# A minibinder against a HicB-like antitoxin

The surface we are looking at runs from a set of strands and loops, rich in acidic side chains, across to a neighbouring helix. It belongs to a bacterial protein with a HicB-like antitoxin domain, and a 90-residue minibinder covers it with two helices.

The target sequence: MMVNKFMMNLPITINHYTVILEPADEGGYTVTVPALPGCSTEGETFEEAIAMARDAIEGYLESLIKHGEPIPVENGHLITTSLEIKLPQWEKTILQPV

The starting binder: MSEAKRERIRRFFRIKIQIARNFLSLARDAREDGDKAALKRLKRSFRKFLVSARNRLKRLAEMLGVEFDMSDEEESREFLRLVREIKRLL

Modelled complex:
Amino acid sequence: MMVNKFMMNLPITINHYTVILEPADEGGYTVTVPALPGCSTEGETFEEAIAMARDAIEGYLESLIKHGEPIPVENGHLITTSLEIKLPQWEKTILQPV
Amino acid sequence: MSEAKRERIRRFFRIKIQIARNFLSLARDAREDGDKAALKRLKRSFRKFLVSARNRLKRLAEMLGVEFDMSDEEESREFLRLVREIKRLL
Repeated sequence: MMVNKFMMNLPITINHYTVILEPADEGGYTVTVPALPGCSTEGETFEEAIAMARDAIEGYLESLIKHGEPIPVENGHLITTSLEIKLPQWEKTILQPV
Repeated sequence: MSEAKRERIRRFFRIKIQIARNFLSLARDAREDGDKAALKRLKRSFRKFLVSARNRLKRLAEMLGVEFDMSDEEESREFLRLVREIKRLL
């Protein structure tokens, strides 16, 4: 328990990271973390995917700290949107649902 | 098996390879540091990842109507190599 007592005296910084869950055709979710390039994981359910993402983010940040890399900070300015794209008529026969 | 189905399977494993490489990097760091708490956490998370990957591969093969052997594609063989190395460290 010595480590726990020592850690209680350290300042705590709370960082927030957006995670993106993408449902897969075979079921489950793939998770990516926009502010942490290459940080990815997956899970069978939404809850498992979130738990796996938390673990992956924590490991990613610990690795950055160990290697003296700066910790990315996600600002509050993430904006998502969608664009309507009109395709040329000659390509209609190429498009198929996945 | 059609090329479209083969490519879908390759893409499946490319995702697994990326995640496995993340586990490998973390496992190496934890071993170098003698960080037993990190190794324990990684072992637990990696087991969950493997169970999920196996179940998802089964569902994918059923969806595509194919029987898949892990030796069929270079990507699946690479994934297995990564899994063996990670297990050795954890």

Every structure and binding effect here is a model's prediction, plausible but unmeasured. In each trial, a script mutates the best design so far, the incumbent, and we compare the two.

## Across the target's strands and loops

We begin with R59N, in the binder's second helix. Arg59 lies against target Glu26, hydrogen-bonds to its backbone and forms a salt bridge with target Glu44. The mutation is predicted to destabilize the complex severely. The binder can no longer be placed reliably, probably because short, neutral asparagine cannot link those acidic sites.

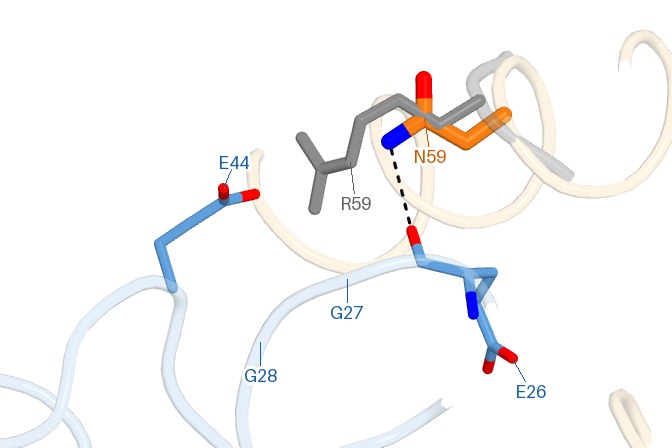
R59N near target Glu26 and Glu44, with the old side chain gray, the new one orange and target residues blue. The close-ups each come from a single predicted structure, whose polar contacts are dashed; some don't hold up in repeat predictions, and the text doesn't count them.

On the first helix, K16Q replaces a lysine that pairs with target Glu42. This is far inferior by the score. No dependable binding arrangement emerges, suggesting that polarity cannot substitute for the positive charge.

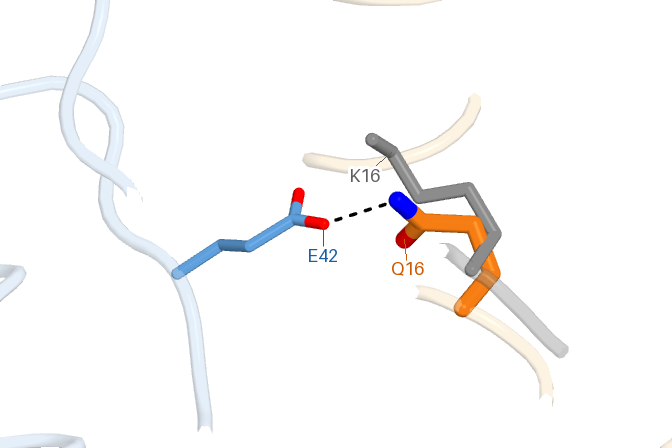
K16Q beside target Glu42.

Now take N22F, where the binder's asparagine hydrogen-bonds to the backbone of target Gly38. It is predicted to be helpful, and becomes the incumbent. The ring rests against target Gly38, Cys39, Ala56 and Tyr60, and covering that largely nonpolar patch likely outweighs the lost bond.

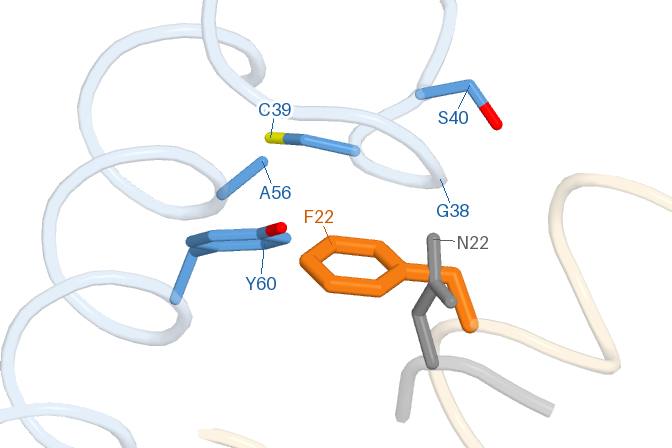
N22F with target Gly38, Cys39, Ala56 and Tyr60.

The next trial combines D35Y and F49R. Binder Asp35, in a loop, pairs with target Lys66 near Glu62, while binder Phe49 leans on target Glu42. Together the mutations are predicted to be very harmful. Tyr35 touches Lys66 and Arg49 hydrogen-bonds to target Thr41, but the second helix loses contacts with target Met52 and Asp55. Either mutation could be responsible.

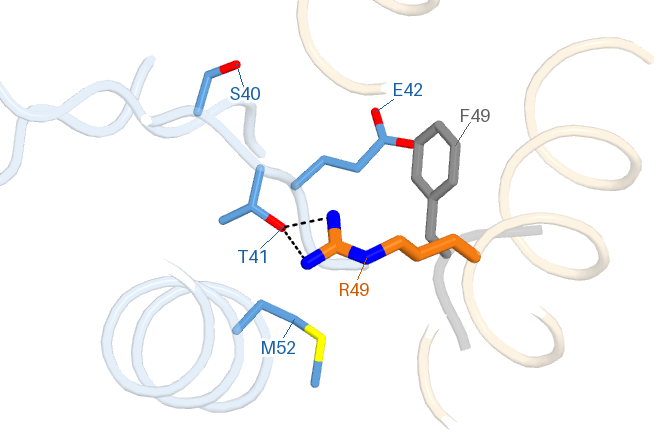
F49R among target Thr41, Glu42 and Met52.

What about I19K with D29S? Binder Ile19 covers target Ser40, Thr41 and Glu42, and binder Asp29 hydrogen-bonds to target Ser63 and touches His67. By the score, the pair is far inferior. The binder's placement becomes uncertain, perhaps because its hold on both strand and helix is disturbed.

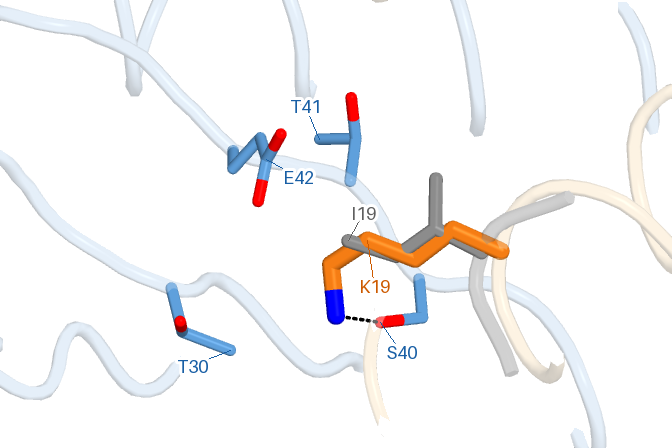
I19K with target Thr30, Ser40, Thr41 and Glu42.

## Around target Thr30 and the acidic loop

I15E changes a binder isoleucine that only grazes target Thr30 and Glu42. This is predicted to stabilize the complex, and we carry it forward. Glu15 hydrogen-bonds to Thr30, despite the like charge of target Glu22 nearby. Binder Ser52 and Asn55 also gain hydrogen bonds to target Glu42 and Glu44, respectively, so the benefit may be partly indirect.

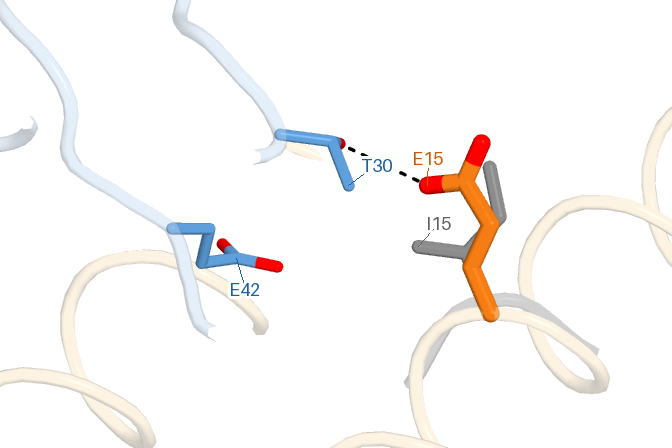
I15E beside target Thr30 and Glu42.

E15L then exchanges that Thr30-bonded glutamate for leucine. The result is inferior by the score. Leucine sits against Thr30, but the newly gained hydrogen bonds disappear, which suggests that this position suits a polar side chain.

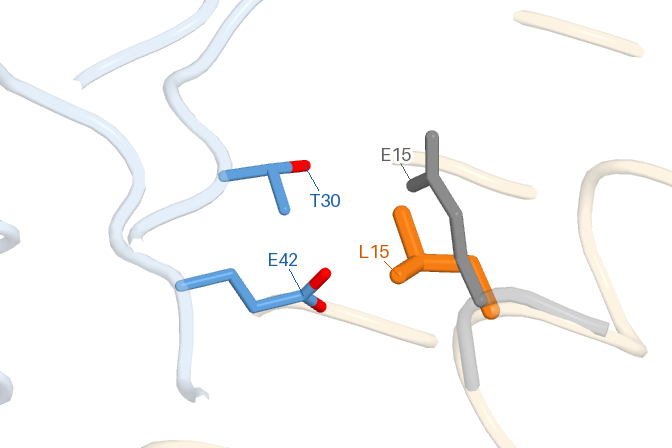
E15L beside target Thr30 and Glu42.

With M63L, we alter a binder methionine resting on target Asp25. The mutation is predicted to be harmless, with no clear gain, so the incumbent stays. Leucine makes the same contact and apparently serves equally well.

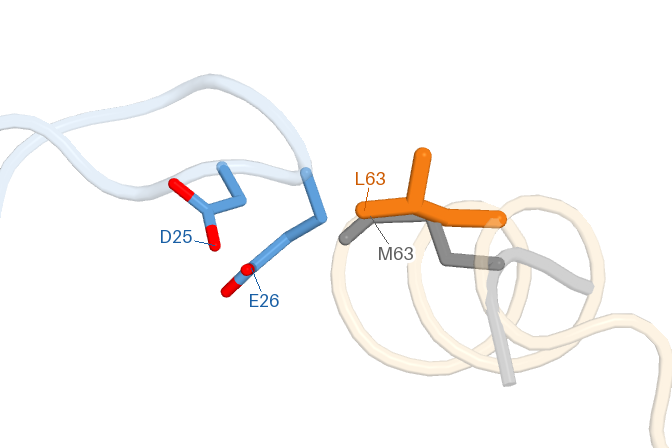
M63L near target Asp25 and Glu26.

R56W and R59K arrive together. Binder Arg56 forms salt bridges with target Glu26 and Glu42 and hydrogen-bonds to Thr30 and the Gly27 backbone, while binder Arg59 spans target Glu26 and Glu44. The prediction is a large destabilization. No trustworthy placement remains, plausibly because tryptophan lacks the charge and lysine has fewer ways to hydrogen-bond, though we cannot separate their effects.

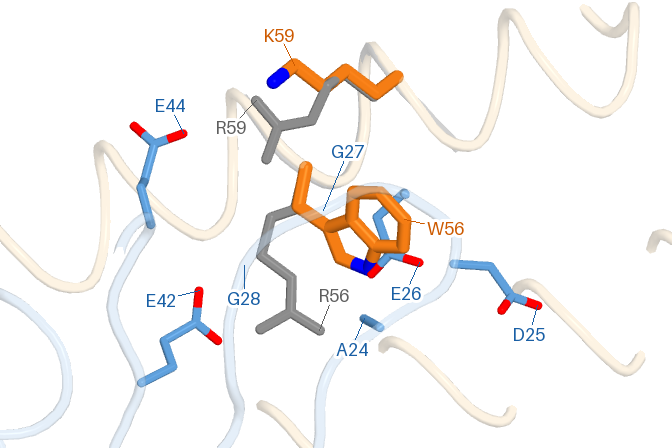
R56W and R59K overlaid on the earlier design's pose, near target Glu26, Glu42 and Glu44.

## Between the target's Glu42 strand and its helix

Consider D35L with N55Y. Binder Asp35 pairs with target Lys66, and binder Asn55 hydrogen-bonds to target Glu44. This trial is predicted to do substantial harm. Leu35 finds no lasting contact, and Tyr55 touches Glu44 without the bond. Either polar loss may matter, even though binder Ser52 picks up a bond to Glu44.

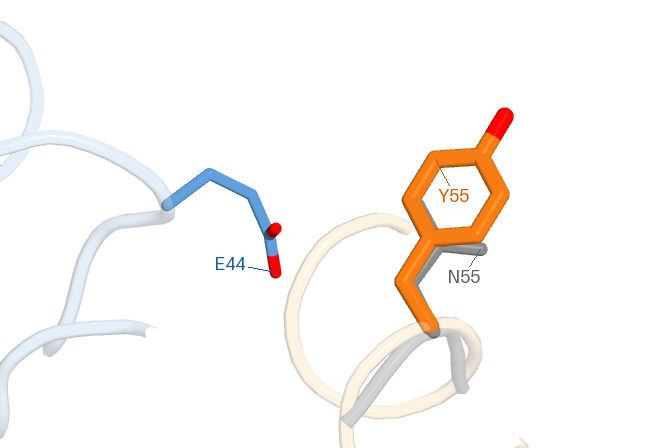
N55Y beside target Glu44.

Next come I19Y and F23Y. Binder Ile19 lies over target Ser40 through Glu42, whereas binder Phe23 hardly reaches target Met52. The combination is predicted to destabilize the complex. Tyr19 extends to target Thr30 and Tyr23 hydrogen-bonds to target Thr41, while binder Arg56 loses its Thr30 bond. Crowding by Tyr19 is one possible explanation.

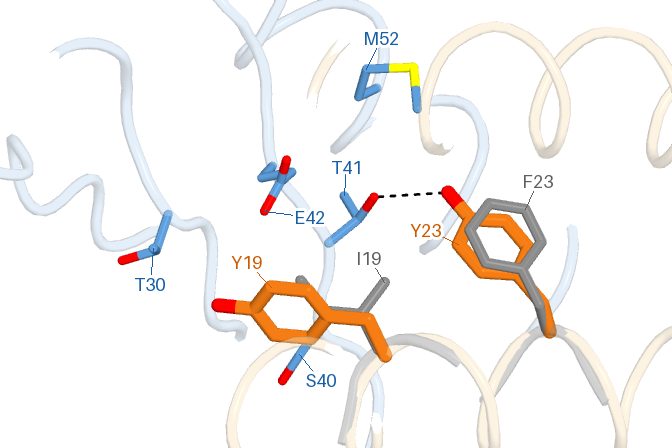
I19Y and F23Y with target Thr30, Thr41, Glu42 and Met52.

K48A trims a binder lysine that lies along target Met52. The score puts it far below the incumbent. The binder has no convincing position, which hints that lysine's long chain, or its charge near this acidic surface, helps seat the second helix.

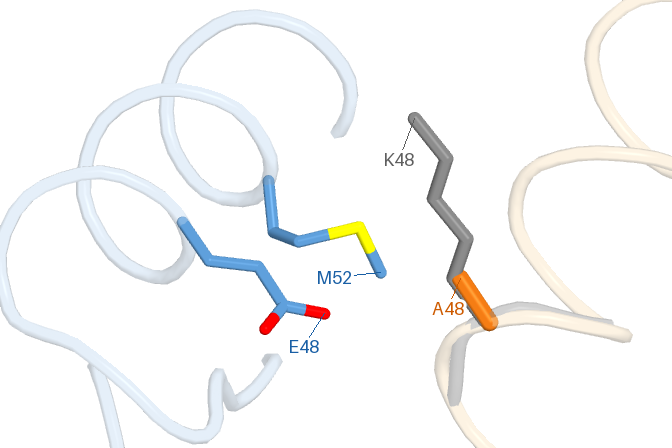
K48A overlaid on the earlier design's pose, near target Glu48 and Met52.

F22Q returns us to the binder ring that touches target Cys39, Ala56 and Tyr60. This mutation is predicted to be harmful. Glutamine keeps the Cys39 contact and hydrogen-bonds to the backbone of target Ser40, but leaves Ala56 and Tyr60. As with the original asparagine, a backbone bond seems a poor trade for nonpolar coverage.

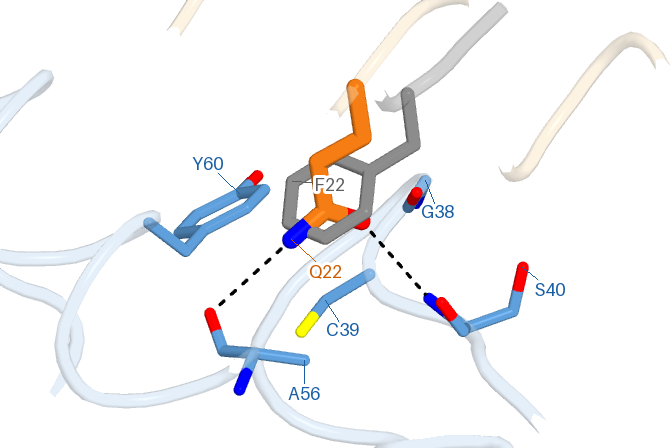
F22Q with target Cys39, Ser40, Ala56 and Tyr60.

K16E and D33P replace binder residues that form salt bridges with target Glu42 and Lys66, respectively. They are predicted to destabilize the complex greatly. The binding geometry is left unresolved: Glu16 may repel Glu42, proline may distort the first helix, or both.

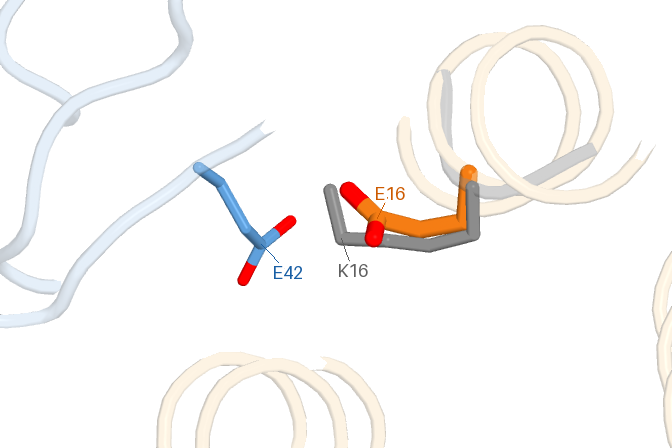
K16E overlaid on the earlier design's pose, beside target Glu42.

R59Y revisits the binder arginine between target Glu26 and Glu44. It proves far inferior by the score. Tyrosine still touches Glu26 but makes neither the backbone hydrogen bond nor the salt bridge. Alongside R59N, this suggests that the position needs charge as well as reach.

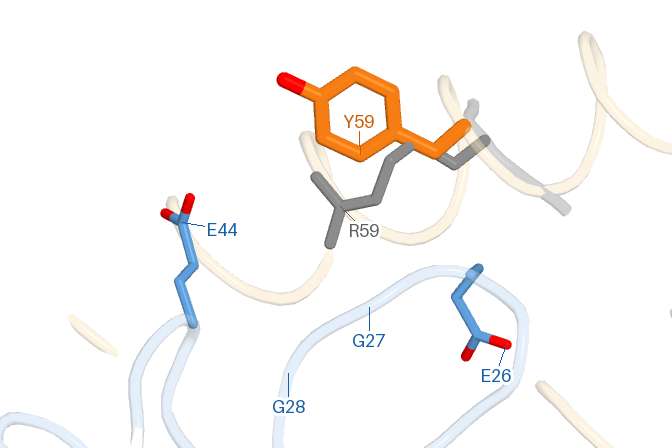
R59Y near target Glu26 and Glu44.

In S52R, arginine replaces a small binder serine hydrogen-bonded to target Glu42. The predicted harm is large. Arginine forms salt bridges with target Glu42 and Glu48, yet binder Leu26, Ser45 and Lys48 lose their respective contacts with target Gly59, Asp55 and Met52. Its bulk probably levers the binder away from the target's helix.

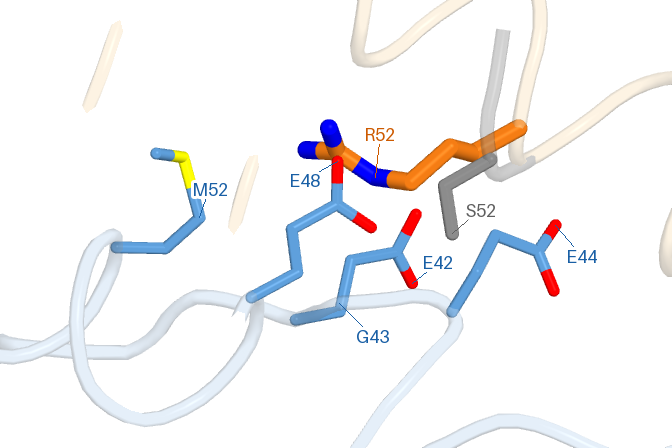
S52R among target Glu42, Glu44, Glu48 and Met52.

E15Q neutralizes the binder glutamate that bonds to target Thr30 near Glu22. The score is essentially unchanged, and we keep Glu15. Glutamine merely brushes Thr30, so that hydrogen bond looks dispensable, or its loss is offset by reduced repulsion.

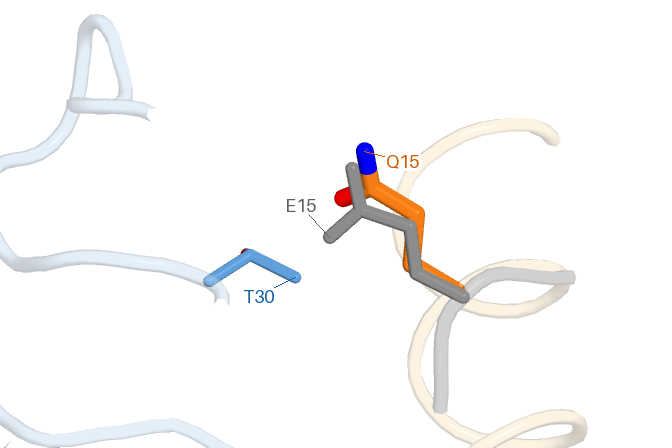
E15Q beside target Thr30.

Now F23Y is paired with A38M. Binder Phe23 skims target Met52, and binder Ala38 has no consistent partner. This pair is predicted to stabilize the complex and becomes the incumbent. Tyr23 hydrogen-bonds to target Thr41, and Met38 settles against target Glu62. Binder Asp33 also gains a bond to target His67, and binder Arg41 a salt bridge with target Asp55. The broader contact likely helps, but neither mutation is tested alone.

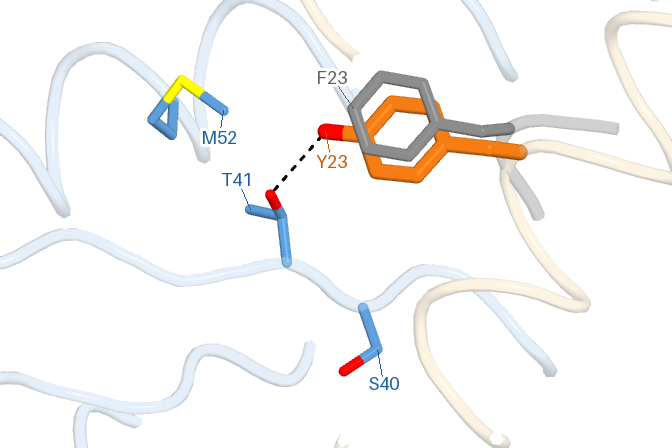
F23Y with target Ser40, Thr41 and Met52.

## The whole interface

That incumbent is the best design overall. It carries I15E, N22F, F23Y and A38M, has a confidently predicted interface, and is far superior to the start by the score.

Its sequence: MSEAKRERIRRFFREKIQIARFYLSLARDAREDGDKAMLKRLKRSFRKFLVSARNRLKRLAEMLGVEFDMSDEEESREFLRLVREIKRLL

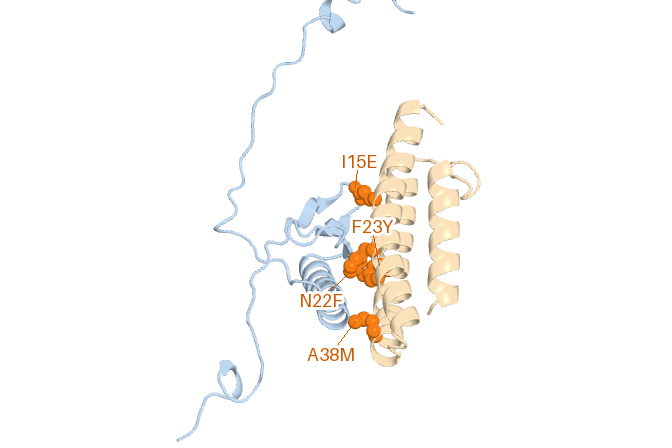
The final complex, with the target pale blue, the binder pale orange and side chains changed from the start as orange spheres.

So what does this target want? The predictions favor long, positive side chains facing its Glu26, Glu42 and Glu44: binder Lys16, Arg59 and, judging by its contacts, Arg56. They also favor keeping binder Lys48 against target Met52, and an aromatic ring at binder position 22 over target Cys39, Ala56 and Tyr60.

Around those anchors, they prefer a polar residue at binder position 15 and a small one such as serine at 52, while 63 accepts methionine or leucine. Tyr23 and Met38 are favored as a pair. The case for keeping binder Ile19, Asp29, Asp33, Asp35, Phe49 and Asn55 is less direct, because each changes only alongside another residue.

The predictions argue against removing the positive anchors, replacing the ring at 22 with an amide, or forcing bulk into 52. Even on an acidic surface, an added salt bridge may not repay the contacts it displaces.